# Side-chain replacements in an antibody against a Lacal_2735 family protein

A glutamate projects from a helix of the target, a Lacal_2735 family protein from Bacteroides, into a cradle of backbone and serine hydrogen bonds. The cradle belongs to the light chain (LC) of an antibody Fv, whose heavy chain (HC) rests on a neighbouring helical surface. All structures and outcomes here are predicted rather than measured, and real binding may differ.

Target: MKKITEMYKELLKKRLERKKQELSAVEESINMGGVAAVEKKKYIELKAVINELESIIDMAETMFEKDE

Starting antibody: VH: QVQLVQSGAEVKKPGSSVKVSCKASGGTSRNYIVGWVRQAPGQGLEWVGSVHMLFGKANYARKFQGRVTITADKSSNIAYMELTSLRFEDTAVYYCARRSNYFGFFSSGGSYYGMGVWGQGTTVTVSS VL: QSALTQPPSASGSPGQSVTISCTGTYNGGVVLTDVSWYQQHAGKVPKLMIFEVSKRPSGVPDRFSGSKSGNTASLTVSGLQAEDEADYYCSSYSYSKDIAVFGGGTKLTVL

Predicted starting complex, target first:
């Protein structure tokens, strides 16, 4: 039986991976030299989302260890 | 006042392996990356690889793929870099450095996106 | 085999400004958005001077500034002082892939 806390952590990690893939695509577009303001804004937003997801996962691992 | 303290100098023979440790202290979060950077005598900085201390995921420079293993011991906040099949060219000072995420309400990580905290360096000498 | 190209040396007299360039060898690597600059005095560990192209960590004097145009990042040291004599390295970082590269380094001499 898979614990609900493990399921939530896995969902967060999958979302993190998807956001890193999105950021990778934006990084590649920027590196080809075609930089619109929209792409730079998207880069900043994705970095912020990734940072927050990593922080949430860090906190969840601490909290869920206590509950086990 | 995060600090990184590395293991002591090593003298190794060609063909052998070395494992350097990097202990982080003074922080409250594992949400950061430890990068490994080496510098051969009289030469520049060269990135070897990194490990995310929270997730344990490592990434390596292509040059070192197959010879390097970088790991994290989450319980002790120690990162390790092991380099195998040592050559004379591997003689260098090996640094660990911490790359941290932005502080936020739910964040307990560091303060910069660059490598802002460096260990003291570990001299590895490959000699016969 | 550096992916980032820096001039091997630069020099200036006290009070002058010096600019050190950093150009991507692999056309448009991640250099353009997450460039950092490191100062290393002889026998010392590197010190972060600039991150995210142009931001300074606390404690770094504002006479150190960073910029980027196209696929070239620049570190400018104004009001040059004797203590600025050091090796300077640019670095690029991919936040999505957690990989980094360093430039070959520039030895800055204060005349």
């Amino acid at each position: 039986m898979k614990k609900i806390t493990e399921m939530y952590k896995e969902l967060l990690k999958k979302r993190l991976e998807r956001k890193k893939q999105e950021l990778s695509a934006v990084e590649e577009s920027i590196n080809m030299g075609g930089v619109a303001a929209v792409e730079k804004k998207k880069y900043i937003e994705l970095k912020a989302v990734i940072n927050e997801l990593e922080s949430i996962i860090d906190m969840a691992e601490t909290m869920f260890e206590k509950d086990e | 006042q995060v600090q990184l303290v590395q293991s002591g100098a090593e003298v190794k023979k060609p063909g052998s392996s070395v494992k350097v440790s990097c202990k982080a202290s003074g922080g409250t979060s594992r949400n950061y990356i430890v990068g490994w950077v080496r510098q051969a005598p009289g030469q520049g900085l060269e990135w070897v690889g990194s490990v995310h201390m929270l997730f344990g995921k490592a990434n390596y420079a292509r040059k070192f793929q197959g010879r390097v293993t970088i790991t994290a011991d989450k319980s002790s906040n120690i990162a390790y870099m092991e380099l195998t099949s040592l050559r004379f060219e591997d003689t260098a000072v090996y640094y660990c450095a911490r790359r941290s995420n932005y502080f936020g309400f739910f964040s307990s990580g560091g303060s910069y996106y660059g490598m802002g905290v460096w260990g003291q360096g570990t001299t590895v000498t490959v000699s016969s | 085999q550096s992916a980032l190209t820096q001039p091997p040396s630069a020099s200036g007299s006290p009070g002058q400004s010096v600019t050190i360039s950093c150009t991507g060898t692999y056309n448009g690597g991640v250099v353009l958005t997450d460039v950092s600059w490191y100062q290393q005095h002889a026998g010392k560990v590197p010190k972060l001077m600039i991150f995210e192209v142009s931001k300074r960590p606390s404690g770094v004097p504002d006479r150190f500034s960073g910029s980027k145009s196209g696929n070239t990042a620049s570190l400018t040291v104004s009001g040059l002082q004797a203590e600025d004599e050091a090796d300077y390295y640019c670095s690029s970082y991919s936040y999505s892939k957690d990989i980094a590269v360093f430039g070959g380094g520039t030895k800055l001499t204060v005349l």

Residues are numbered sequentially along each chain, not by an antibody scheme, and those without HC or LC belong to the target. The cradled glutamate is E27, held by LC S94, LC Y95 and LC S96 in CDR-L3. Acidic light-chain residues form salt bridges with K20 and K47, while the heavy-chain loops mainly cover the stretch from N51 to M59. Each mutant is built from and compared with the reference, the best design so far.

## 1. LC N27S and LC S96Y

LC N27 in CDR-L1 only grazes N31. LC S96 lies against L23 and S24 and hydrogen bonds to E27 through both backbone and side chain.

The mutant ranks far worse and is discarded. It has no reliable placement on the target. A tyrosine ring may be too bulky so close to the helix, although the replacements are not tested separately.

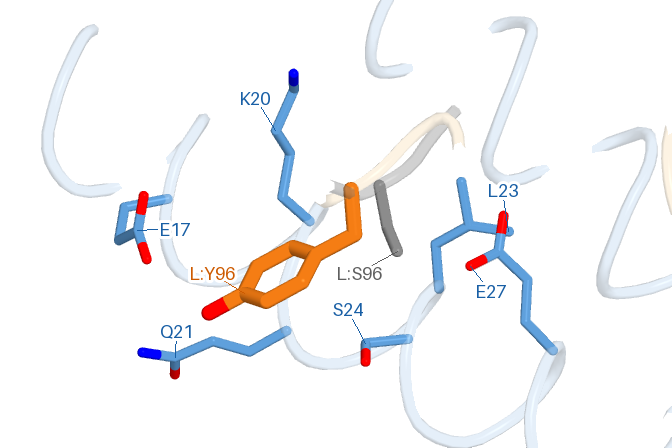
LC S96Y is overlaid on the earlier pose near L23, S24 and E27, with the old side chain gray, the new one orange and target residues blue. These views use one predicted model apiece and draw its polar contacts as dashes; the text counts only contacts that most of the models share.

## 2. LC K97Y

LC K97 in CDR-L3 forms a hydrogen bond with S24.

Predicted binding is reduced, so the lysine stays. The mutant's binding position is uncertain, leaving no contacts to interpret. A flexible, positive side chain may suit the neighbourhood of acidic E27 and E28 better than a neutral ring.

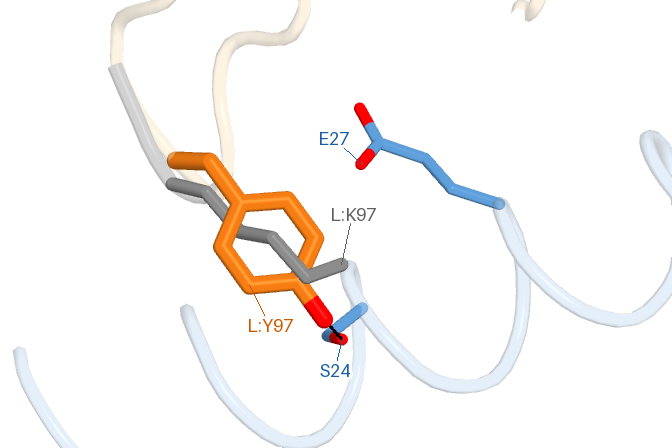
LC K97Y is shown with target S24 and E27.

## 3. HC H52W

HC H52 in CDR-H2 makes only marginal contact with E54.

This mutant scores far below the reference and is dropped. No dependable complex emerges. Light contact need not mean spare room, and the larger indole may crowd the target or adjacent antibody loops.

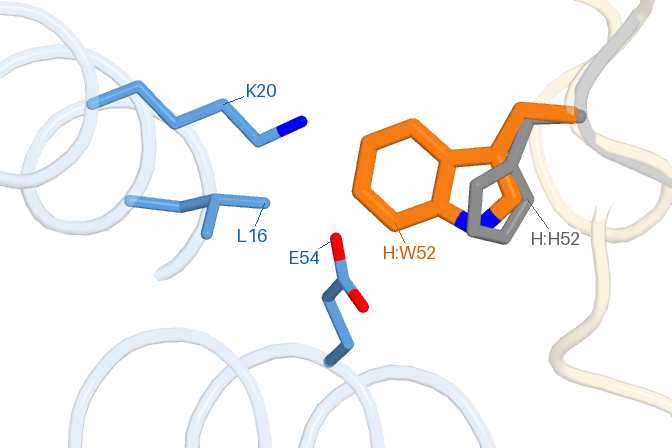
HC H52W is superimposed on the earlier pose beside target L16, K20 and E54.

## 4. HC F55L

The ring of HC F55, also in CDR-H2, rests against L16, E54 and I57.

Predicted binding is improved, and this mutant becomes the reference. Leucine keeps the contact with I57 and meets K13 in place of L16 and E54. A compact, branched side chain probably fits better between I57 and the hydrocarbon stem of the lysine.

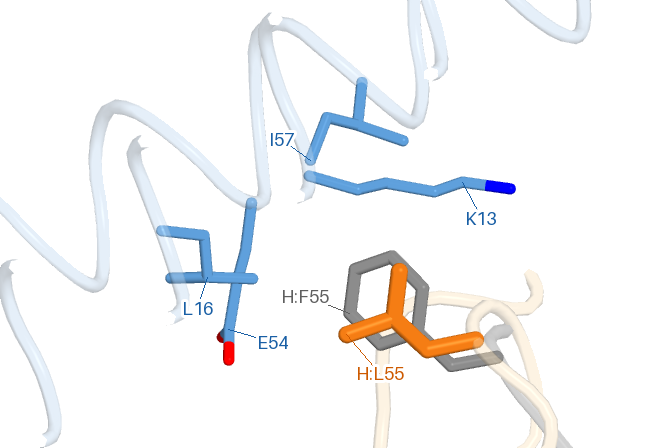
HC F55L appears among target K13, L16, E54 and I57.

## 5. HC L55M and HC F103L

HC L55 touches K13 and I57, while HC F103 in CDR-H3 leans on target S55.

The pair ranks worse, and neither replacement is kept. Methionine retains its predecessor's partners and adds L16, but HC L103 has no consistent contact. Across the interface, LC Y95 loses a backbone hydrogen bond to K20. The cost could come from methionine's flexibility, the missing aromatic packing, or both.

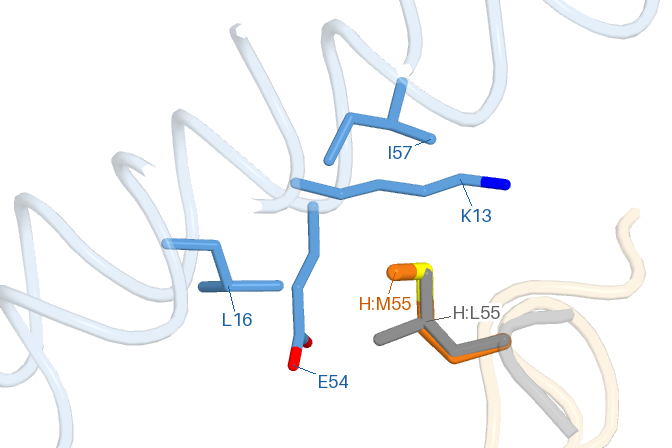
HC L55M is shown with target K13, L16, E54 and I57.

## 6. LC Y26K and LC N27Q

In CDR-L1, LC Y26 lies along N31, M32 and G33, whereas LC N27 has no stable target partner in this reference.

Predicted binding is essentially unchanged, and the reference stands. The lysine merely brushes N31, the glutamine stays unengaged, and HC F106 gains contact with I56. The tyrosine's packing seems to matter little, unless the gain elsewhere offsets its loss.

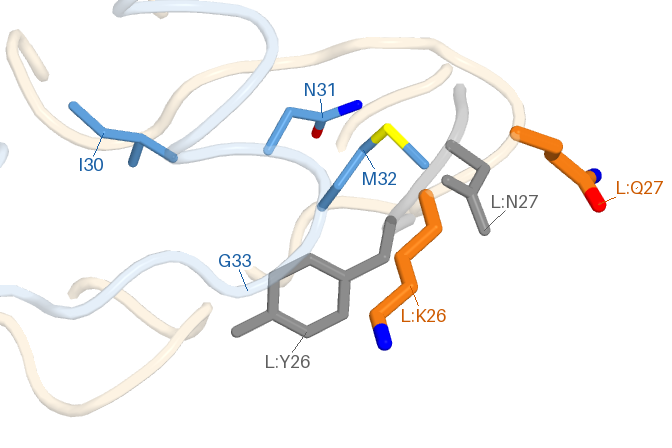
LC Y26K and LC N27Q are drawn beside target I30, N31, M32 and G33.

## 7. HC L54A and LC S94D

HC L54 in CDR-H2 nestles against I57, D58 and E61. LC S94 hydrogen bonds to E27.

Predicted binding is greatly reduced, and the mutant is set aside. Its position on the target cannot be assigned with confidence. Alanine removes most of a packing side chain, and aspartate puts a negative charge beside a glutamate. Either could account for the result.

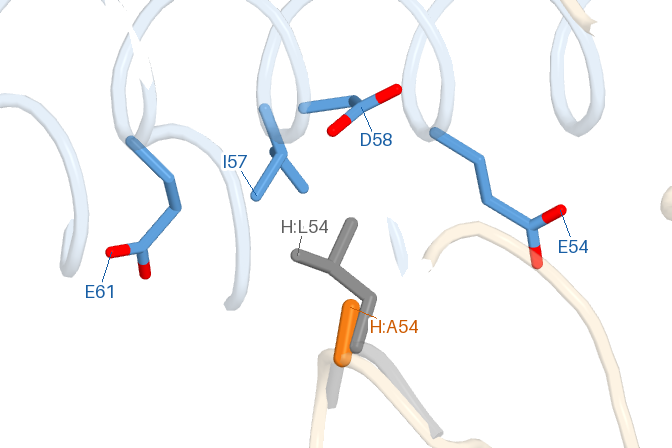
HC L54A is overlaid on the earlier pose with target E54, I57, D58 and E61.

## 8. LC K97Y

This replacement recurs in a reference carrying HC F55L, where LC K97 still hydrogen bonds to S24.

The mutant scores below the reference and is not retained. Tyrosine both bonds to S24 and rests against it, but neighbouring LC S96 loses its backbone hydrogen bond to E27. Accommodating the ring may disturb the loop, in addition to removing a positive charge.

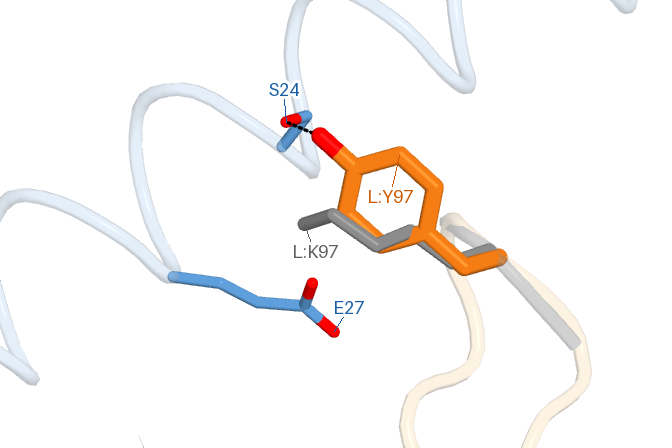
LC K97Y appears next to target S24 and E27.

## 9. HC R30Y and LC Y93D

HC R30 in CDR-H1 forms a salt bridge with E65, and LC Y93 in CDR-L3 just reaches Y43.

The combination ranks far worse, leaving the reference in place. HC Y30 makes a backbone hydrogen bond to D58, and LC D93 finds no steady partner. The antibody shifts, and the backbones of LC Y95 and LC S96 release E27. Losing these bonds and the salt bridge is a plausible cause, but neither replacement can be singled out.

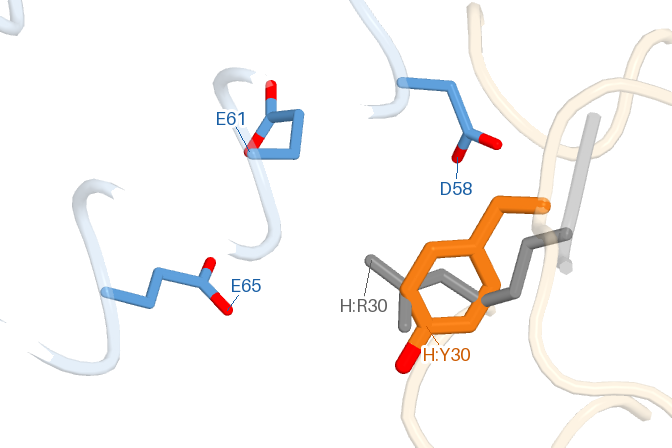
HC R30Y is shown with target D58, E61 and E65.

## 10. LC S96G

LC S96 contacts L23 and S24 and holds E27 through its hydroxyl and its backbone.

The mutant scores above the reference and takes its place. Of those contacts, glycine keeps only the backbone bond to E27, so contacts alone do not explain the gain. Its small size and conformational freedom may let the loop sit against the helix with less strain, consistent with the poor showing of the mutant carrying tyrosine here.

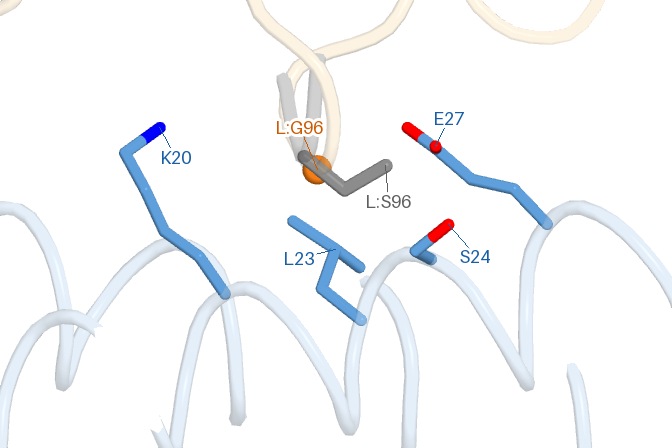
LC S96G is drawn with target K20, L23, S24 and E27.

## 11. LC K97Y

LC K97, still bonded to S24, now follows a glycine in the loop.

The mutant ranks worse, and lysine is kept. Tyrosine lies against S24 and hydrogen bonds to E28, while LC G96 gains a backbone bond to S24. These added contacts do not account for the decline. The same outcome in three backgrounds suggests that lysine's charge or flexibility is what matters.

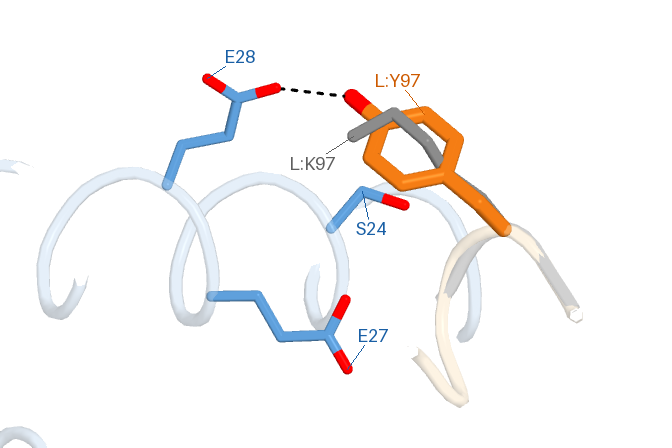
LC K97Y is shown beside target S24, E27 and E28.

## 12. HC I33R and LC Y95L

HC I33 in CDR-H1 has no lasting target contact. LC Y95 rests on K47 and makes backbone hydrogen bonds to K20 and E27.

The mutant ranks better, and both replacements enter the reference. The arginine forms a salt bridge with E54, despite lying near positive K20. The leucine fits against L23, K47 and I50 and preserves the backbone bond to E27. In CDR-H3, HC N101 gains a hydrogen bond to N51, and HC Y112 settles against that residue and bonds to its backbone. Charge pairing and hydrophobic fit may both contribute, in unknown proportions.

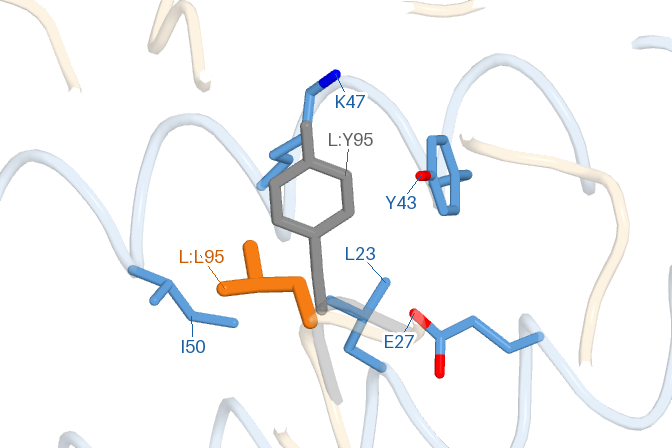
LC Y95L appears among target L23, E27, Y43, K47 and I50.

## 13. LC G29Y

LC G29 in CDR-L1 makes glancing contact with N31.

Predicted binding is about the same, and glycine remains. The tyrosine does not engage the target consistently, and LC V31 loses its packing against E27. This position probably lies too near the rim for a ring to add much.

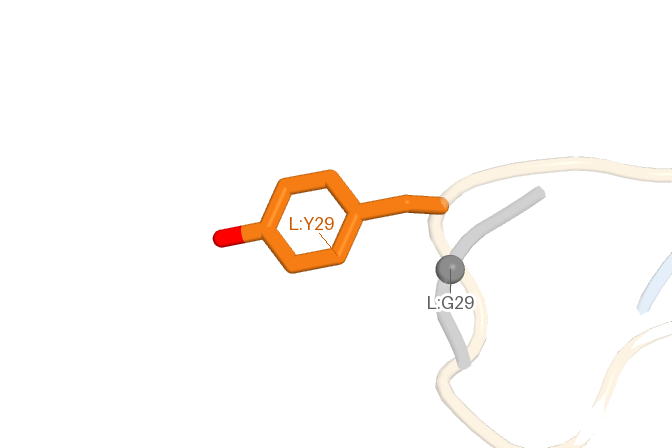
LC G29Y is shown with no target residue close enough to draw.

## 14. LC S94H

The small hydroxyl side chain of LC S94 hydrogen bonds to E27.

Predicted binding is reduced, so serine is retained. Histidine touches S24 and E27 and bonds to E27 and E28, and further contacts form elsewhere with N31, Y43 and N51. However, HC Y112 loses its hold on N51 and its hydrogen bond to E54. The larger residue may reseat the antibody at the expense of more valuable heavy-chain interactions.

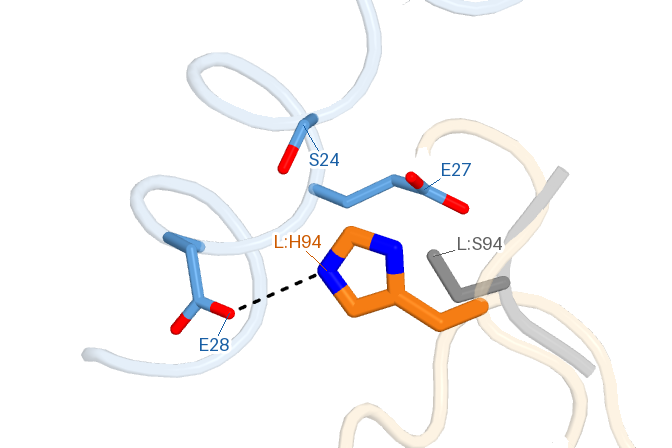
LC S94H is drawn with target S24, E27 and E28.

## 15. LC Y26S

In the present reference, LC Y26 of CDR-L1 has no persistent contact with the target.

The mutant ranks about level with the reference and is not adopted. Serine makes no regular contact either. Together with the earlier lysine replacement, this suggests a tolerant position.

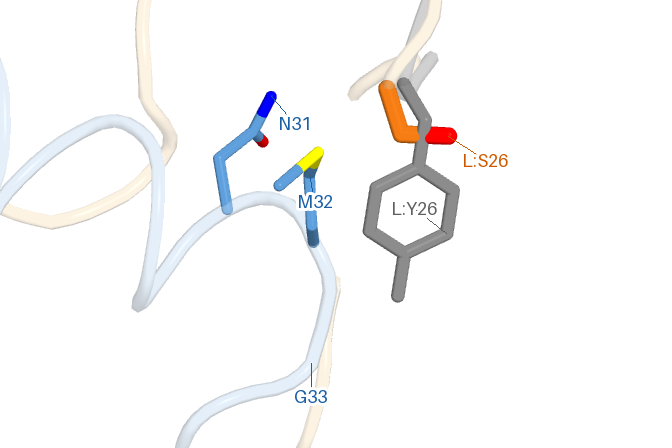
LC Y26S is shown near target N31, M32 and G33.

## 16. LC T33K

LC T33 in CDR-L1 sits against I30 and Y43.

The mutant scores below the reference and is rejected. The antibody adopts a different pose, in which the lysine touches E54 and forms a salt bridge with D58, both previously heavy-chain partners. A long, charged side chain probably suits the I30 and Y43 patch poorly, and the new salt bridge appears not to compensate.

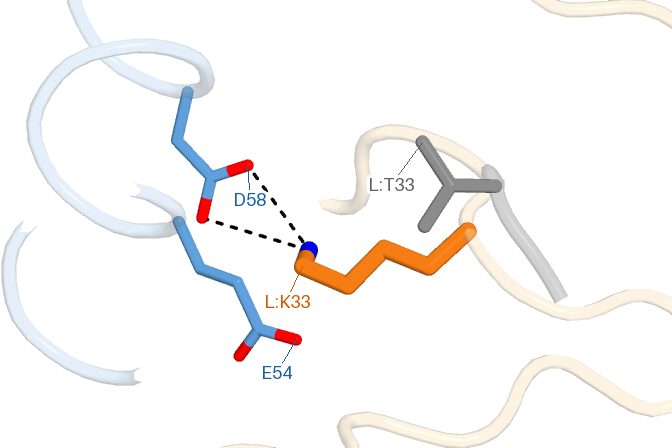
LC T33K is shown near target E54 and D58, with the old antibody laid onto the new pose.

## What the predictions favor

The best design is mutant 12, which carries HC I33R, HC F55L, LC Y95L and LC S96G. It ranks far better than the starting antibody, and its interface is predicted with confidence.

Final antibody: VH: QVQLVQSGAEVKKPGSSVKVSCKASGGTSRNYRVGWVRQAPGQGLEWVGSVHMLLGKANYARKFQGRVTITADKSSNIAYMELTSLRFEDTAVYYCARRSNYFGFFSSGGSYYGMGVWGQGTTVTVSS VL: QSALTQPPSASGSPGQSVTISCTGTYNGGVVLTDVSWYQQHAGKVPKLMIFEVSKRPSGVPDRFSGSKSGNTASLTVSGLQAEDEADYYCSSYSLGKDIAVFGGGTKLTVL

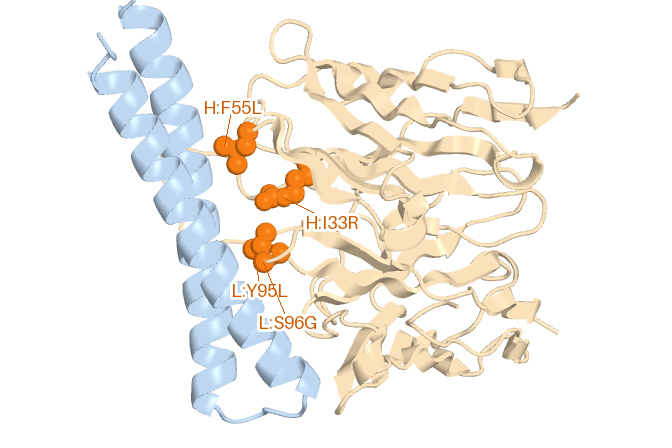
The final complex shows the target in pale blue, the antibody in pale orange and the side chains that differ from the start as orange spheres.

On the light chain, the predictions favor a compact CDR-L3 that holds E27 through the hydroxyl of LC S94 and the backbones of LC L95 and LC G96, followed by a lysine bonded to S24. LC L95 supplies aliphatic packing against L23, K47 and I50, and the short LC T33 covers I30 and Y43. Acidic LC E52 and LC D98 pair with K47 and K20, although neither is varied here.

On the heavy chain, they favor leucines at positions 54 and 55 around target I57. HC R33, introduced only alongside LC L95, offers a positive charge to E54. Polar side chains complete this face, with HC N101 bonding to N51, HC Y112 to N51 and E54, and HC S29 to D58.

The predictions disfavor tryptophan at HC 52, histidine at LC 94, tyrosine at LC 97 and lysine at LC 33. Paired replacements also caution against bulk at LC 96, an acid at LC 94 and a shortened HC 54, while changes at LC 26 and LC 29 offer little. Overall, they favor modest side chains that preserve the hydrogen bonds around E27, N51 and E54 over larger ones that simply add contacts.